Nanobody variants against a phage gp6-like connector protein

This site on the phage gp6-like head-tail connector protein from Eggerthellaceae poses a problem of mixed chemistry. Its helices and loops place aromatic and aliphatic side chains beside charged ones, and a binder has to accommodate both.

Target sequence: MPLPSVTYALYTNQGGTLGEDAFKASLRAAVSAVRDVIGRNVPQDEDDEDAYIRAVCAAVDVDDAYGASGGIGEAVASVTLGKFSATMGGNGSASLYQADMRLAIARELAGSSLLYQGVAS

Starting nanobody (VHH): QVQLVESGGGLVQAGGSLRLSCAASGFTFSSAIMAWFRRAPGKEREFVAAITVAVGSTFYTDSVKGRFTISRDHAKNTVSLQMNSLRPEDTAVYYCATLLLKTGEPYWGQGTRVTVSA

Modelled complex:
């Protein structure tokens, strides 16, 4: 089954609290983040479609919490906790963004076919 | 105004446990990272653990992995650090810190003292 489009109506139906402009500002980054997690997997049934919609909506909320920048931006780039940032490696706030995105997406996709890898290397 | 108030410190024997709490106010709790740092006598402040409040991603310094657990409570706007299997080298003043994700501004609590006797 093809990936469904995630509309603002679907976002609010899932309990989303952002306004439409904020939702739209984060949607592209959210879809991209979910697609990075699911790779080439596609929905096998309506439960998979619902999981994908929930995952995109959760990713929208994560991106908005970080300033709607796709994990890149002035406010995010200025984040530092001293040695904590060094322990995270490279761009510390980008690592936080990636950790939150992956965790939020994985929670919504848990139990769906979209996380199934098929073959381990 | 950002306020961070630590509690739960005290004296404990090696092998024991303590739970630290940090009550947070004056900012959007869900858009923050919350962290614990510690300063041992004569040493510089070091990172212990952090949690992103929105999602709950956790990070630990190597010396506390498997012994300390950071958690958050959205209803109470609190972050806790459960410290198990305590060692004398864990003796320090423990500071709650927050970092606002949208601005990158850090804020610090006053600290709570933990003493682990042999």

All structures and outcomes here are computed predictions, not measurements, and real binding may differ. Numbering is sequential along each chain and follows no antibody scheme. Each variant is compared with the parent, the best design up to that point.

1. Problem: Is T103I predicted to be deleterious to binding? Solution: Yes, it is. Binder T103, in CDR3, has no consistent contact with the target, and the isoleucine variant cannot be placed with confidence. The contacts do not explain the loss, and the starting design remains the parent.

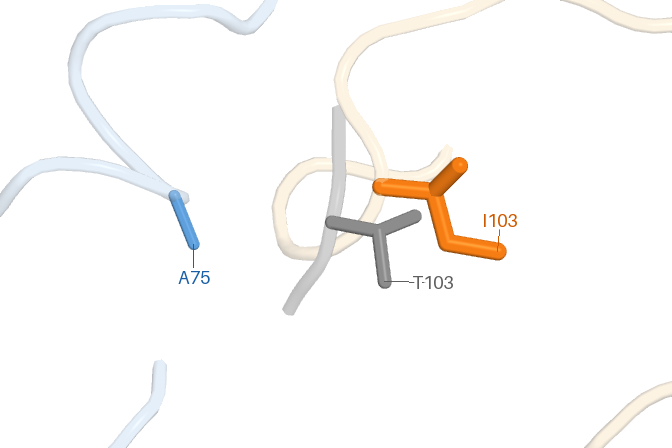
T103I near target A75, overlaid on the parent's pose, with the old side chain gray, the new one orange and target residues blue. Each close-up shows one of several predicted models, with close polar atoms joined by dashes; the discussion ignores those that don't recur across predictions.

2. Problem: Does V55T make the modelled association less stable? Solution: Yes, predicted stability falls. In CDR2, V55 rests against target D100, L103 and A104 and makes a backbone hydrogen bond to R107. The variant has no reliable pose. Threonine is close to valine in size, so its polar hydroxyl may be the liability. Valine stays.

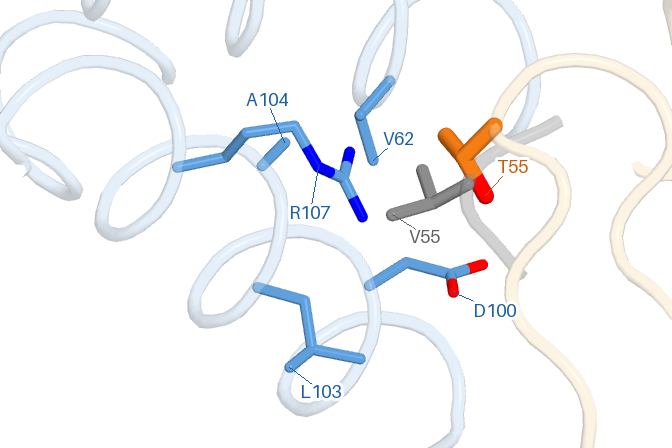
V55T with target V62, D100, L103, A104 and R107.

3. Problem: Can the S57L variant out-bind the parent in the prediction? Solution: Yes, it can. Serine at this CDR2 position hydrogen-bonds to target D100, whereas leucine lies against A99 and L103. Covering that nonpolar patch probably outweighs the lost bond. Elsewhere, binder S31 gains a hydrogen bond to the target's A65 backbone, binder K102 meets target G67, and binder F59 loses target A99. S57L is carried forward.

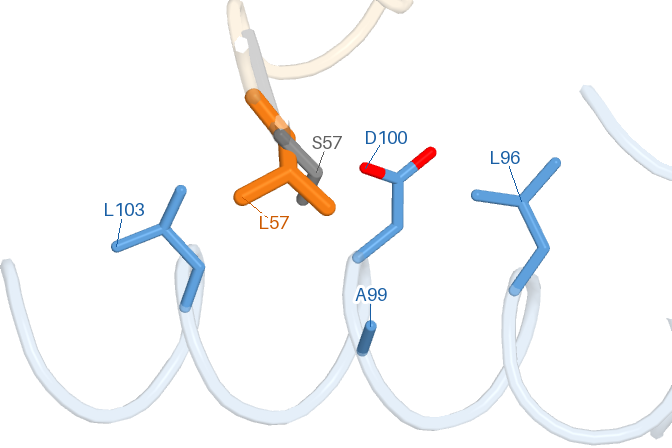
S57L with target L96, A99, D100 and L103.

4. Problem: V55E: keep or toss, on predicted binding? Solution: Toss; modelled binding worsens greatly. The parent's valine contacts target D100, L103 and A104, while glutamate yields no dependable pose. A negative charge beside D100 is plausibly unwelcome despite nearby target R107. Together with V55T, this suggests the position needs a nonpolar side chain.

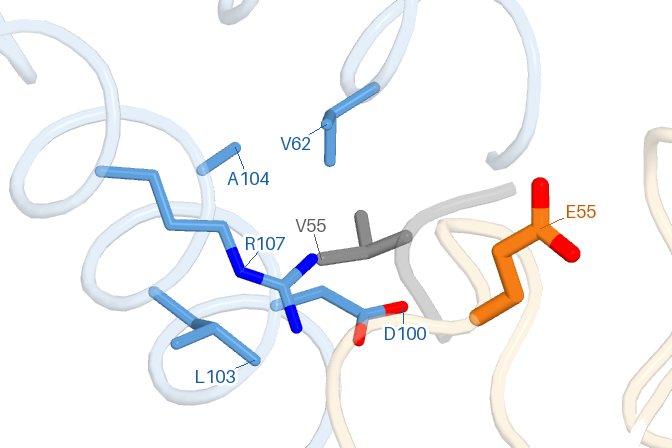
V55E overlaid on the parent's pose, with target D100, L103, A104 and R107.

5. Problem: Is the F59W variant predicted to bind more strongly? Solution: No, it appears far weaker. F59, in CDR2, covers target M88 and L96. The variant's placement is uncertain, but tryptophan's larger ring system may not fit the space that phenylalanine occupies. The parent is unchanged.

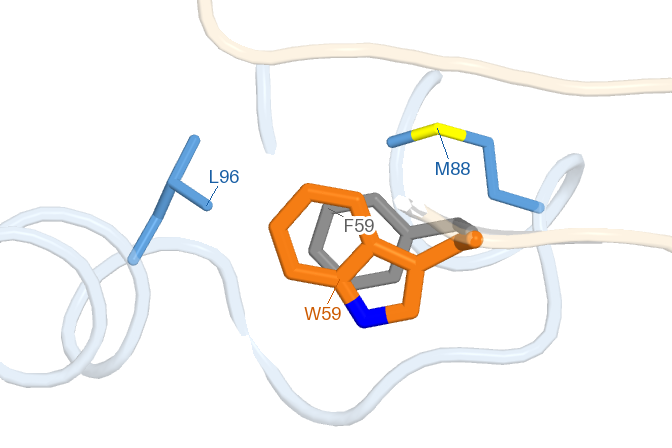
F59W overlaid on the parent's pose, with target M88 and L96.

6. Problem: Is L99F expected to harm binding? Solution: Yes, severely. Binder L99, in CDR3, sits against target T80 and L81, and no convincing complex emerges with phenylalanine. Both residues are hydrophobic, which points to size or shape as the difficulty. Leucine is retained.

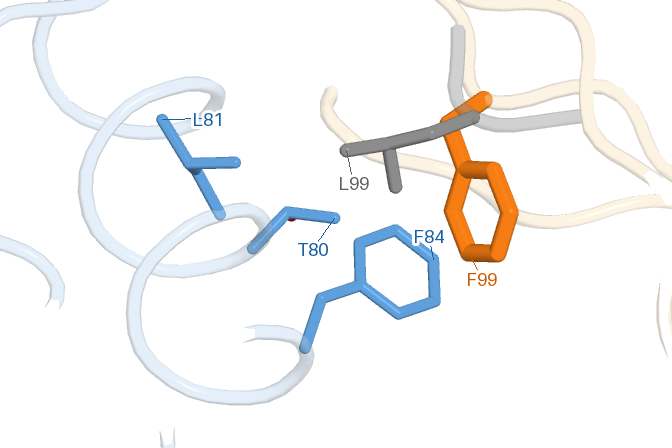
L99F with target T80, L81 and F84.

7. Problem: Does L101Y destabilize the computed association? Solution: Yes, by a wide margin. This CDR3 leucine nestles against target Y66 and L81. Tyrosine brings a rigid ring and a hydroxyl that may suit this spot poorly, though there is no trustworthy pose to confirm it. The substitution is dropped.

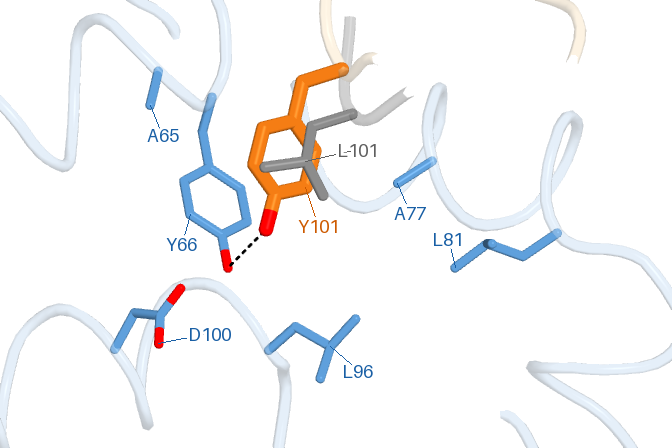
L101Y with target residues including Y66 and L81.

8. Problem: Can the S31R variant beat the parent's predicted binding? Solution: No, it falls far short. S31, in CDR1, touches target A65 and hydrogen-bonds to its backbone. Arginine leaves the binding mode unresolved, and may simply be too long for so close an approach. Serine stays.

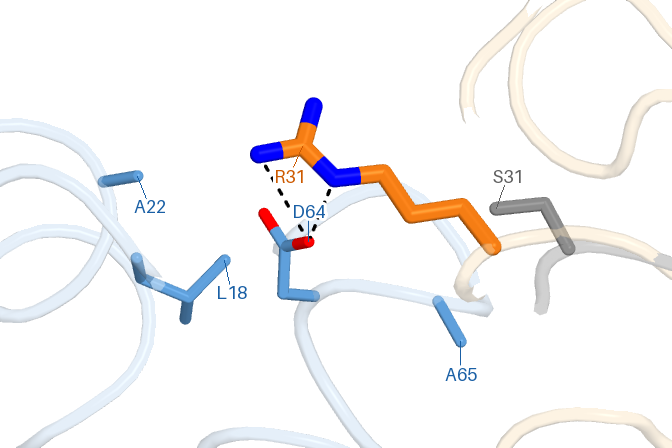
S31R with target L18, A22, D64 and A65.

9. Problem: A50L: keep or toss? Solution: Toss; predicted binding is much worse. In the parent, A50 of CDR2 only grazes target M88, and the leucine variant cannot be positioned reliably. A light contact need not mean spare room, and the added bulk may crowd the target or neighbouring binder residues.

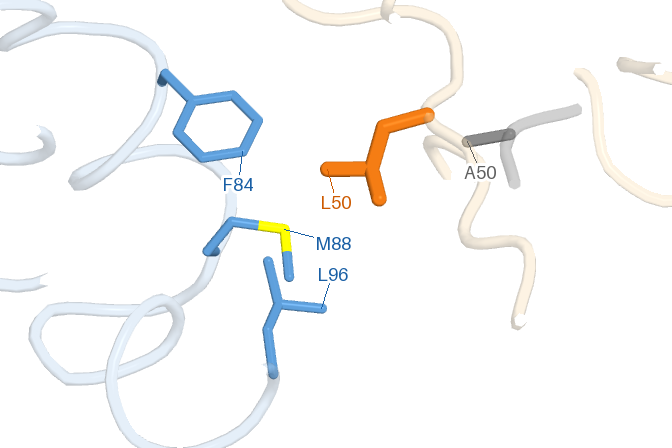
A50L with target F84, M88 and L96.

10. Problem: Is the T52N variant predicted to bind more tightly? Solution: No, it appears much weaker. T52, in CDR2, both touches and hydrogen-bonds to target D100. Asparagine can also donate hydrogen bonds, yet gives no credible pose, suggesting that threonine's reach and branched shape matter. Threonine is kept.

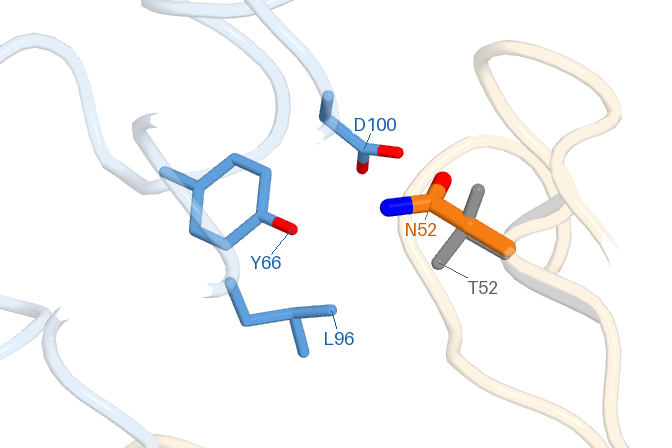
T52N overlaid on the parent's pose, with target Y66, L96 and D100.

11. Problem: Is I33Y deleterious to modelled binding? Solution: Yes, strongly so. In the starting complex, I33 of CDR1 makes hydrophobic contact with target F84 and L96. The variant's arrangement is uncertain, but a long, polar-tipped tyrosine could overfill this space. The parent stands.

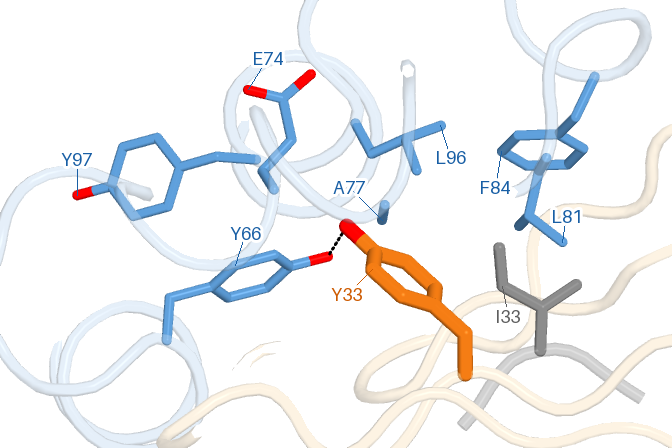
I33Y with target residues including Y66, L81, F84 and L96.

12. Problem: Does K102F make the predicted association less stable? Solution: Yes, far less stable. K102, in CDR3, lies along target A65 and G67, and phenylalanine produces no well-defined complex. A stiff ring may be unable to follow this surface as a flexible lysine does. Lysine remains.

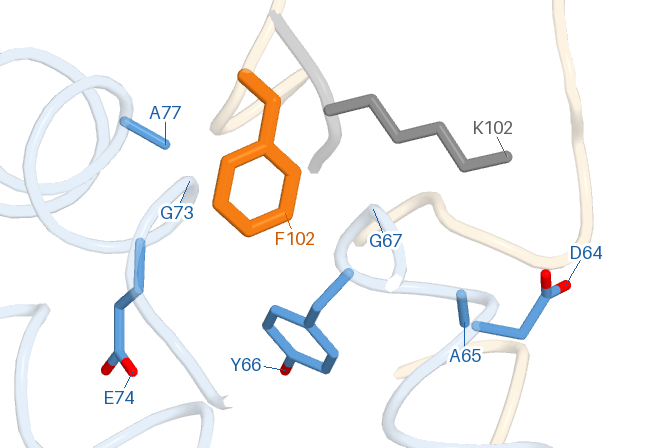
K102F overlaid on the parent's pose, with target D64, A65, Y66 and G67.

13. Problem: Can the A54L variant out-bind the parent, as computed? Solution: Yes, by a large margin. Alanine at this CDR2 position merely brushes target A65, while leucine reaches D61 and V62. The added packing against this helix likely explains the gain, which comes even though binder S31 loses its hydrogen bond to the target's A65 backbone. The parent now carries A54L+S57L.

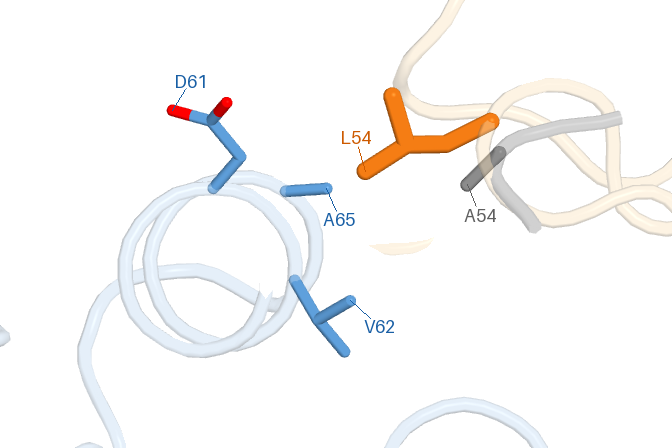
A54L with target D61, V62 and A65.

14. Problem: L57K: keep or toss? Solution: Toss; expected binding worsens. Lysine preserves this CDR2 position's contact with target A99 but loses L103. Leucine thus outperforms both serine and lysine, consistent with a preference for a nonpolar side chain spanning both target residues.

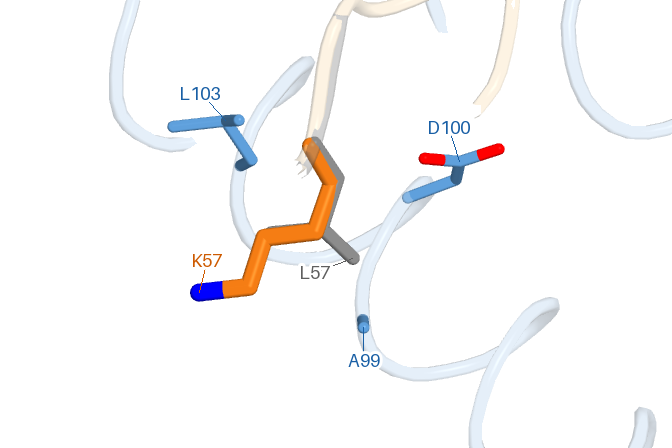
L57K with target A99, D100 and L103, the parent overlaid on the variant's pose.

15. Problem: Is the G104V variant predicted to bind more strongly? Solution: No, it appears far weaker. G104, in CDR3, skims target A75 and A77. Valine contacts target V76, and binder L99 gains target T80, so the contacts do not account for the decline. The binder's loop may need glycine's backbone freedom, and glycine stays.

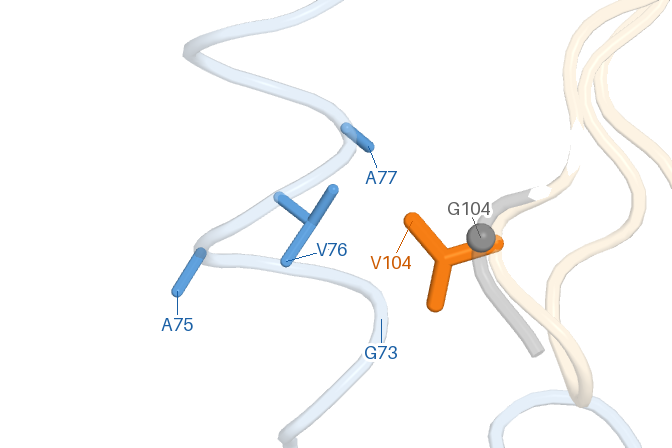
G104V with target G73, A75, V76 and A77.

16. Problem: Is K102S deleterious to predicted binding? Solution: Yes, highly. The CDR3 lysine rests on target A65 and G67, whereas serine makes only glancing contact with A65, Y66, G67 and G73. Binder L101 picks up target A65, evidently without making up the loss. Alongside K102F, this suggests a need for lysine's flexible length, or perhaps its charge. The substitution is discarded.

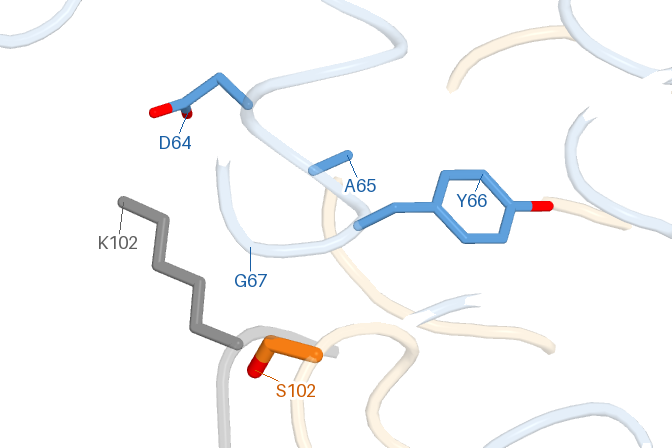
K102S with target D64, A65, Y66 and G67.

The best design overall is A54L+S57L. It is predicted to bind far better than the start, and its interface is modelled with moderate confidence.

Final sequence: QVQLVESGGGLVQAGGSLRLSCAASGFTFSSAIMAWFRRAPGKEREFVAAITVLVGLTFYTDSVKGRFTISRDHAKNTVSLQMNSLRPEDTAVYYCATLLLKTGEPYWGQGTRVTVSA

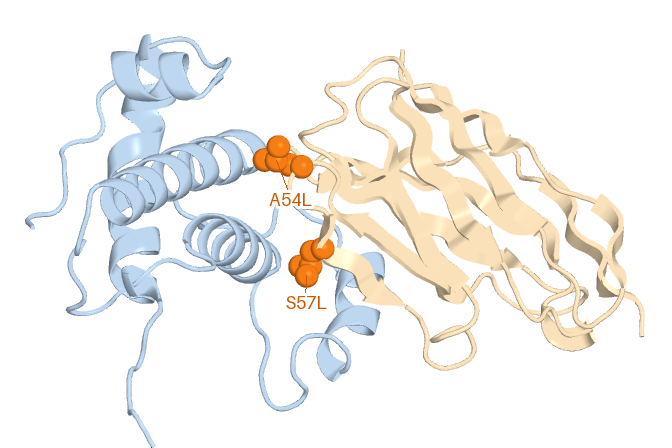
The whole final complex, with the target pale blue, the binder pale orange and the A54L+S57L side chains as orange spheres.

What does this target want from a binder? The predictions favor a largely hydrophobic face centred on CDR2, with leucine at 54 against target D61 and V62, and leucine at 57 against target A99 and L103. Between them, a compact nonpolar valine at 55 meets target D100, L103 and A104. Binder T52 supplies a hydrogen bond to target D100, and binder F59 covers target M88 and L96.

Around that core, binder I33, A50 and framework F47 gather on target F84. In CDR3, the predictions favor leucines at 99 and 101, which in the final complex contact target V76 and Y66, respectively. They also favor lysine at 102 along target A65 and G67, and keeping binder T103 and G104.

They disfavor polar or charged side chains at binder positions 55 and 57, asparagine at 52, serine at 102, and extra bulk at 31, 50 and 104. New or larger aromatic rings at 33, 59, 99, 101 and 102 all fare much worse. Added hydrophobicity helps predicted binding selectively, where a leucine in CDR2 reaches more of the target's helical surface.